Q: The target is the Orf147a protein from Solanum.

Target sequence: MRGDREKVEWRKLIWSNYGAPKWLFILYLALNRRLSTKDRMAKWGVTSNLTCPLCQVEDEDIDHLFFACMFTAGIWKKLLAWQGIQRTGGKWHEEVQWVTTHMKSNTSKANVYRMVMAGTIYHVWIERNNRIFQFKQRNEEFMIRHIIRDVHGRGTHYGKIGNRLQELNVYP

Starting minibinder: MRDIFREFFERLLRLFRSSGNSRPTDVIAFMRDFNEFMQFMDDDDDGDDDDKDPFDDDDFFDEFLDAFDEFEEKFEK

All structures and binding outcomes here are computational estimates, and none has been measured.

Does Phe34Met make the binder hold the target more tightly or more loosely?

A: Neither; it is predicted to bind about as well. Phe34, in the binder's second helix, rests against target Phe25. Methionine makes no lasting contact, so that aromatic pairing seems dispensable. The starting design remains the incumbent.

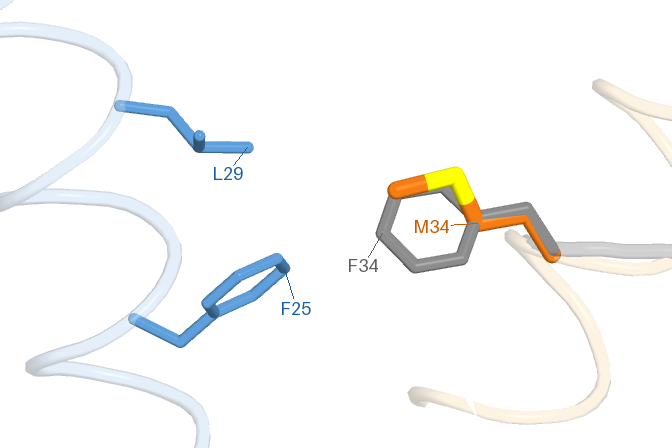
Phe34Met beside target Phe25 and Leu29, with the old side chain gray, the new one orange and target residues blue. Dashes in these pictures mark polar contacts in a single prediction; the discussion ignores those that don't recur across predictions.

Q: What is the impact of Phe61Tyr, in the third helix?

A: Predicted binding strength is essentially unaffected. Either ring only grazes target Tyr28, and the added hydroxyl finds no partner on the target. The incumbent stays.

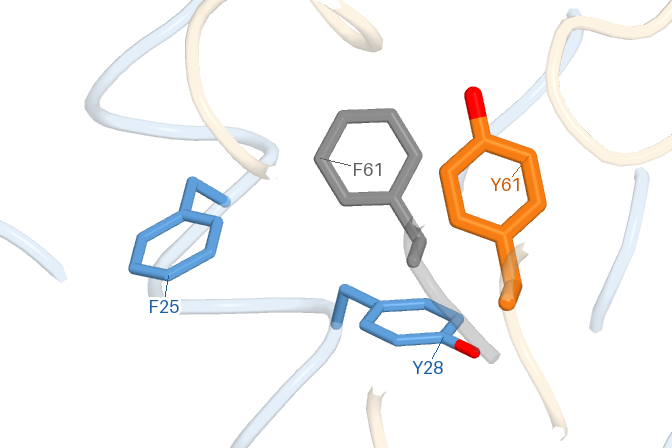
Phe61Tyr with target Phe25 and Tyr28.

Q: Do Phe34Val and Leu65Tyr together weaken the interaction?

A: Yes, the predicted interaction weakens, and both are dropped. Phe34 had touched target Phe25, while Leu65, in the third helix, lay against target Tyr28, Asn32 and Arg34. The mutant has no reliable placement, so contacts cannot show which mutation is responsible.

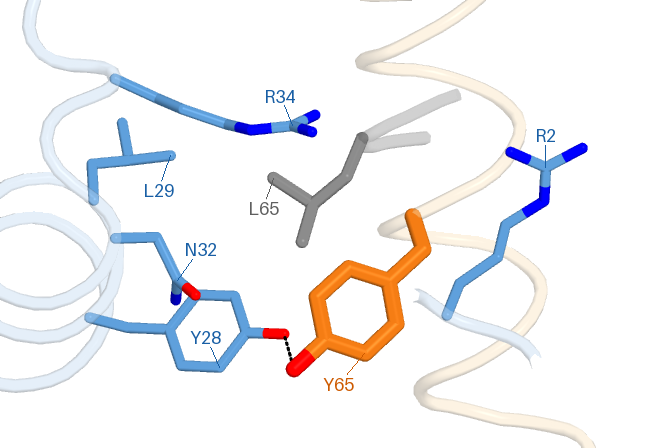
Leu65Tyr near target Tyr28, Asn32 and Arg34.

Q: Good or bad for binding: Phe16Leu, in the first helix?

A: Neither, as modelled. Both side chains lack a steady target contact. The salt bridge to target Arg11 passes from binder Asp56 to Asp58, and the incumbent stays.

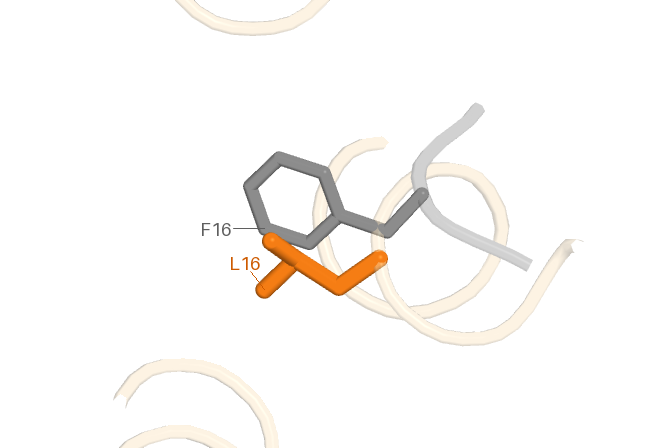
Phe16Leu, with the old binder laid onto the new pose and no target residue close enough to draw.

Q: Should Asn35Tyr and Met41Asp go into affinity maturation?

A: No; they are predicted to undermine binding. Asn35, in the second helix, hydrogen-bonds to target Asn129 and Asn130, while the binder's loop residue Met41 brushes target Lys22. A bulky ring might disrupt those amide pairings, but the mutant's pose is uncertain and neither mutation is isolated.

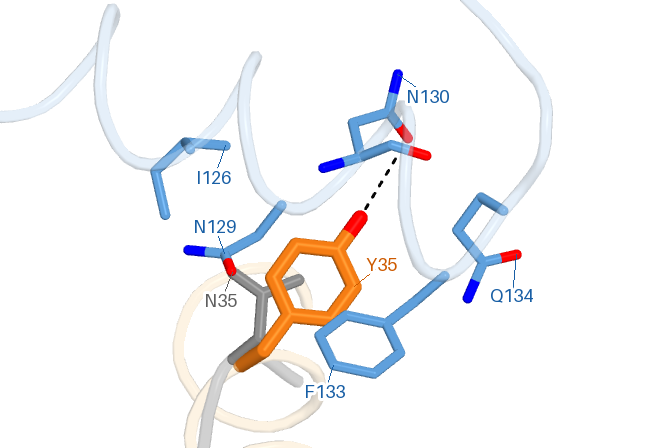
Asn35Tyr near target Asn129, Asn130 and Phe133.

Q: Does Met1Phe bind more tightly or more loosely than the incumbent?

A: About as well, by prediction, so it is set aside. The binder's first residue holds no steady target contact in either form, which probably leaves the ring little to contribute.

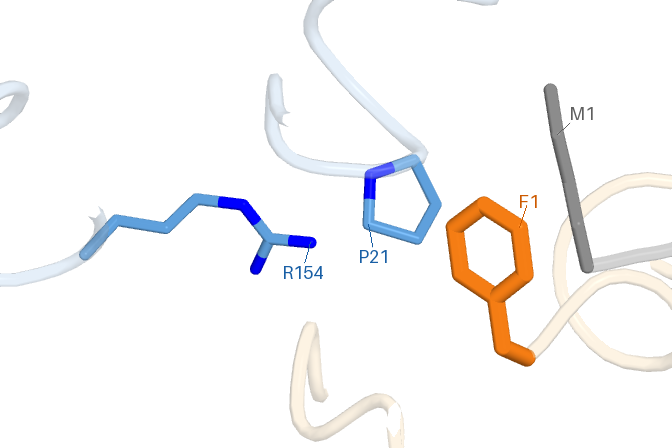
Met1Phe near target Pro21 and Arg154, with the old binder laid onto the new pose.

Q: What does Ile28Phe, in the second helix, do to binding strength?

A: Predicted strength increases, and this mutant becomes the incumbent. Isoleucine meets only target Val46, whereas phenylalanine also reaches target Ile132 and Phe133. The larger ring probably covers a hydrophobic patch that isoleucine leaves partly open.

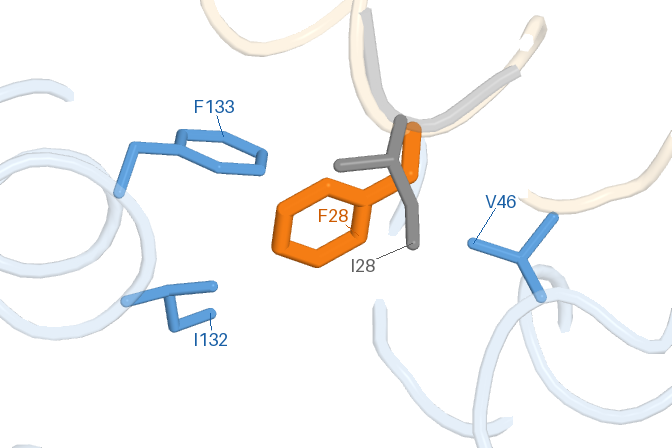
Ile28Phe with target Val46, Ile132 and Phe133.

Q: Does Asp53Ser weaken the interaction?

A: Yes, in the prediction, and it is discarded. Asp53, in the binder's acidic loop, forms a salt bridge with target Arg11 and leans on target Trp15. Short, uncharged serine keeps neither contact. The start of the binder also loses contacts with target Pro21 and Leu24, so the effect may extend beyond the loop.

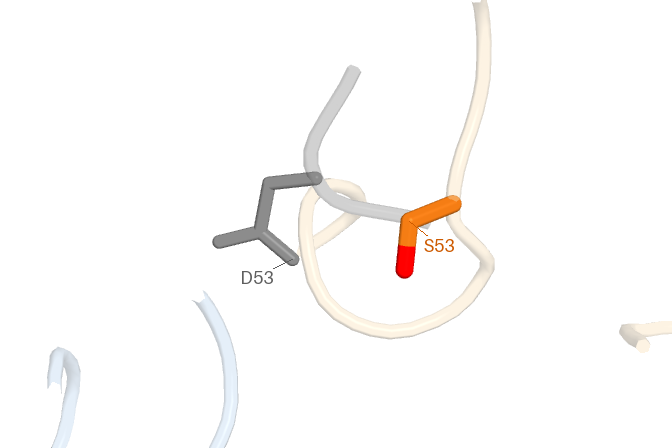
Asp53Ser, with the old binder laid onto the new pose and no target residue within drawing range.

Q: Is Phe8Gln, in the first helix, good or bad?

A: Bad for predicted binding, so the incumbent stays. Phe8 sits against target Lys22 and Phe25, while glutamine has no stable contact. A polar amide is probably a poor substitute for a ring beside lysine's hydrocarbon stem and another aromatic.

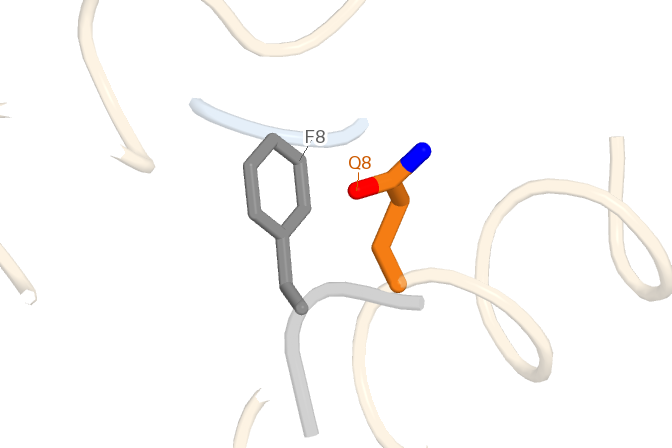
Phe8Gln, with the old binder laid onto the new pose and no target residue near enough to show.

Q: Should the loop mutations Met41Val and Asp43Leu be taken forward?

A: They are optional, since computed binding hardly changes, and they are left out. Valine keeps the backbone hydrogen bond to target Lys22 and adds packing there. Leucine only skims target Pro21, giving up aspartate's packing and its hydrogen bond to the Lys22 backbone. The gain and loss may offset each other.

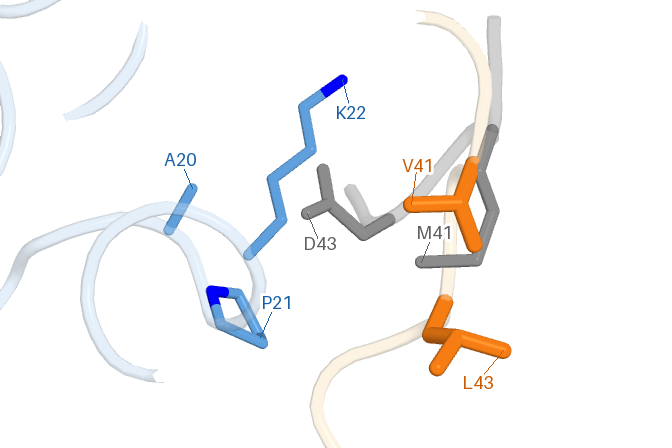
Met41Val and Asp43Leu with target Ala20, Pro21 and Lys22.

Q: Is binding tighter or looser with Phe28Trp and Glu72Val?

A: Neither, in the model, and the incumbent stays. Tryptophan keeps target Val46, Ile132 and Phe133 and adds target Met41. Valine, in the third helix, still touches target Trp44 but cannot form glutamate's salt bridge with target Arg40. Extra packing might compensate, or both mutations might matter little.

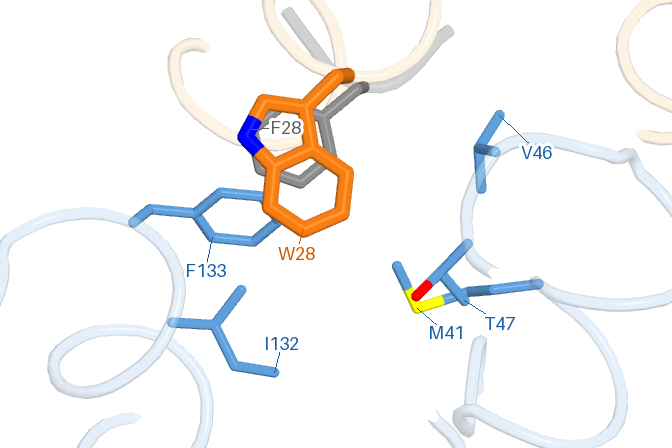
Phe28Trp with target Met41, Val46, Ile132 and Phe133.

Q: What is the effect of Phe8Trp with Arg32Trp?

A: Predicted binding strength decreases, and neither is kept. Phe8 had met target Lys22 and Phe25, and Arg32, in the second helix, lay on target Phe133. The bulky indoles may crowd these sites, but without a trustworthy pose the cause stays open.

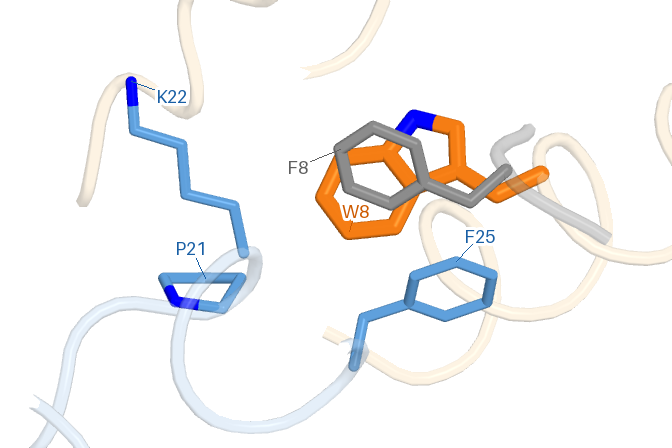
Phe8Trp near target Pro21, Lys22 and Phe25.

Q: Does Gln39Asn, in the second helix, weaken the interaction?

A: Yes, it is expected to, so glutamine stays. Gln39 presses on target Ile126 and hydrogen-bonds to target Asn130. Asparagine has the same amide on a chain one carbon shorter and makes only glancing contacts, which suggests that reach matters.

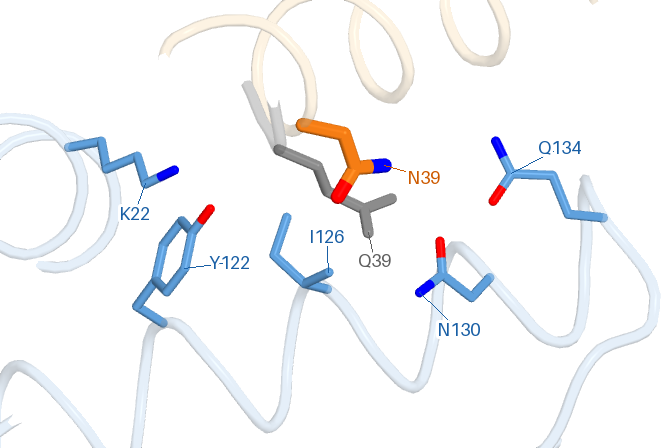
Gln39Asn with target Lys22, Ile126, Asn130 and Gln134.

Q: Good or bad: Leu65Gln?

A: Neither, by prediction, and leucine is retained. In the incumbent it nestles against target Asn32 and Arg34. Glutamine hydrogen-bonds to these and to target Tyr28, and touches target Arg5. This fairly polar site seems to accept either packing or hydrogen bonding.

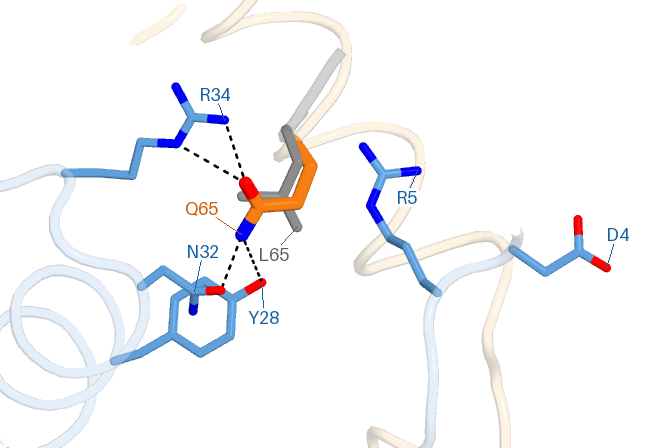
Leu65Gln with target Arg5, Tyr28, Asn32 and Arg34.

Q: Do Asp53Glu and Glu72Asp belong in affinity maturation?

A: No; they lower predicted binding, although both preserve charge. Asp72 keeps the salt bridge to target Arg40 and hydrogen-bonds to target Trp44 instead of packing on it. Glu53 loses target Arg11 and Trp15, as serine did. That hints that position 53 needs aspartate's geometry as well as its charge, though the pair cannot settle the blame.

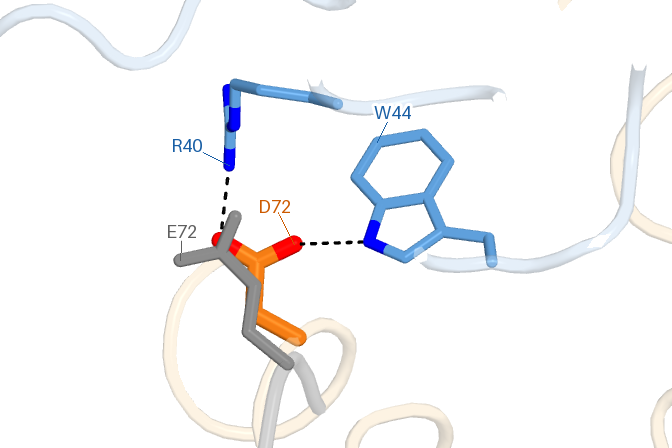
Glu72Asp with target Arg40 and Trp44.

Q: Does Met38Arg with Phe75Ala bind more tightly or more loosely?

A: Far more loosely, as predicted, and both are rejected. Met38, in the second helix, had fitted against target Phe25, Ile26 and Tyr122, and Phe75, in the third, against target Trp44. A charge in that hydrophobic site and the loss of a ring could each hurt, but no dependable pose emerges to separate them.

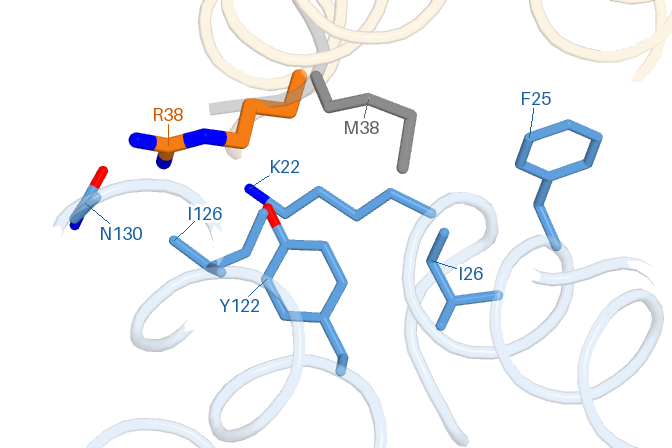
Met38Arg near target Lys22, Phe25, Ile26 and Tyr122.

Q: How do Phe5His and Phe61Leu affect binding strength?

A: It increases greatly in the prediction, making this mutant the incumbent. Phe5, in the first helix, lay on target Pro21, Leu24, Phe25 and Tyr28. Histidine keeps Pro21 and Leu24 and hydrogen-bonds to the backbone of target Gly19. Where Phe61 only grazed target Tyr28, leucine packs on it and on target Ile14, with a backbone hydrogen bond to Tyr28. The pose shifts, and binder Arg2 gains target Tyr18. Smaller side chains may let the binder settle differently, but neither mutation can be credited alone.

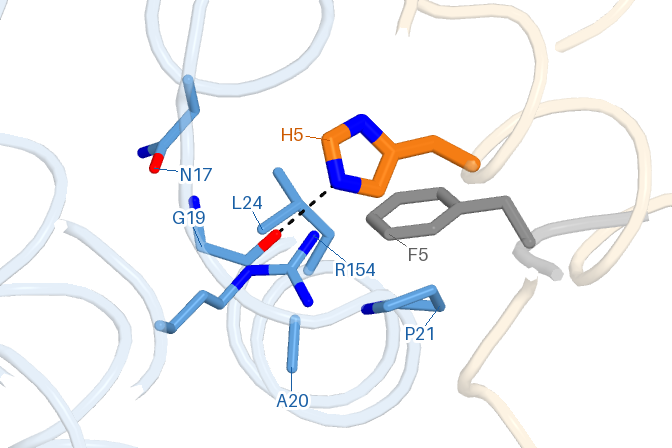
Phe5His with target Gly19, Pro21 and Leu24, the old binder laid onto the new pose.

Q: Which design is best overall?

A: The one carrying Phe5His, Ile28Phe and Phe61Leu. It has a confidently modelled interface and is predicted to bind far better than the start.

Final sequence: MRDIHREFFERLLRLFRSSGNSRPTDVFAFMRDFNEFMQFMDDDDDGDDDDKDPFDDDDFLDEFLDAFDEFEEKFEK

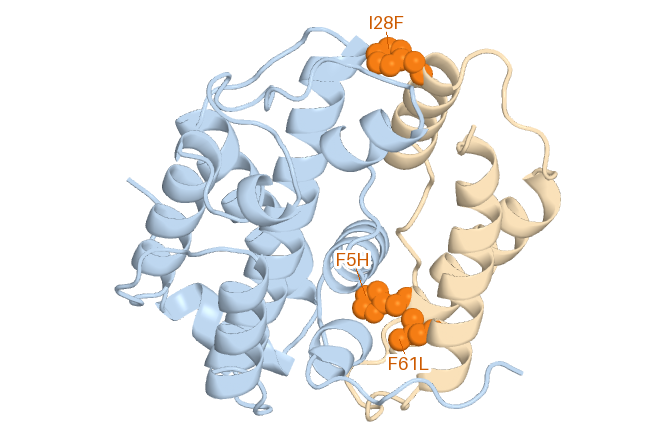
The final complex, with the target pale blue, the binder pale orange and the side chains that differ from the start as orange spheres.

Q: What does this target want from a binder?

A: The predictions favor hydrophobic cover at several patches. An aromatic at binder position 28 spans target Val46, Ile132 and Phe133, the only gain traced to a single mutation. Binder Phe8 lies on target Pro21 and Lys22, binder Phe9 and Met38 on target Phe25, and binder Phe75 on target Trp44. Binder His5 and Leu61 are favored as a pair, supplying a polar ring by target Gly19 and an aliphatic chain by target Ile14 and Tyr28.

They also favor amides at binder positions 35 and 39, facing target Asn129 and Asn130, and acids facing the target's arginines. In the final pose binder Asp58, Asp69 and Glu72 pair with target Arg11, Arg34 and Arg40. Binder Asp53 no longer makes that Arg11 bridge, though both mutants replacing it fare worse in the earlier pose.

The predictions argue against glutamine at binder position 8, serine at 53 and a shorter amide at 39. Arginine at 38, alanine at 75, tyrosine at 35 or 65 and tryptophan at 8 or 32 are suspect too, though each appears only in a double mutant.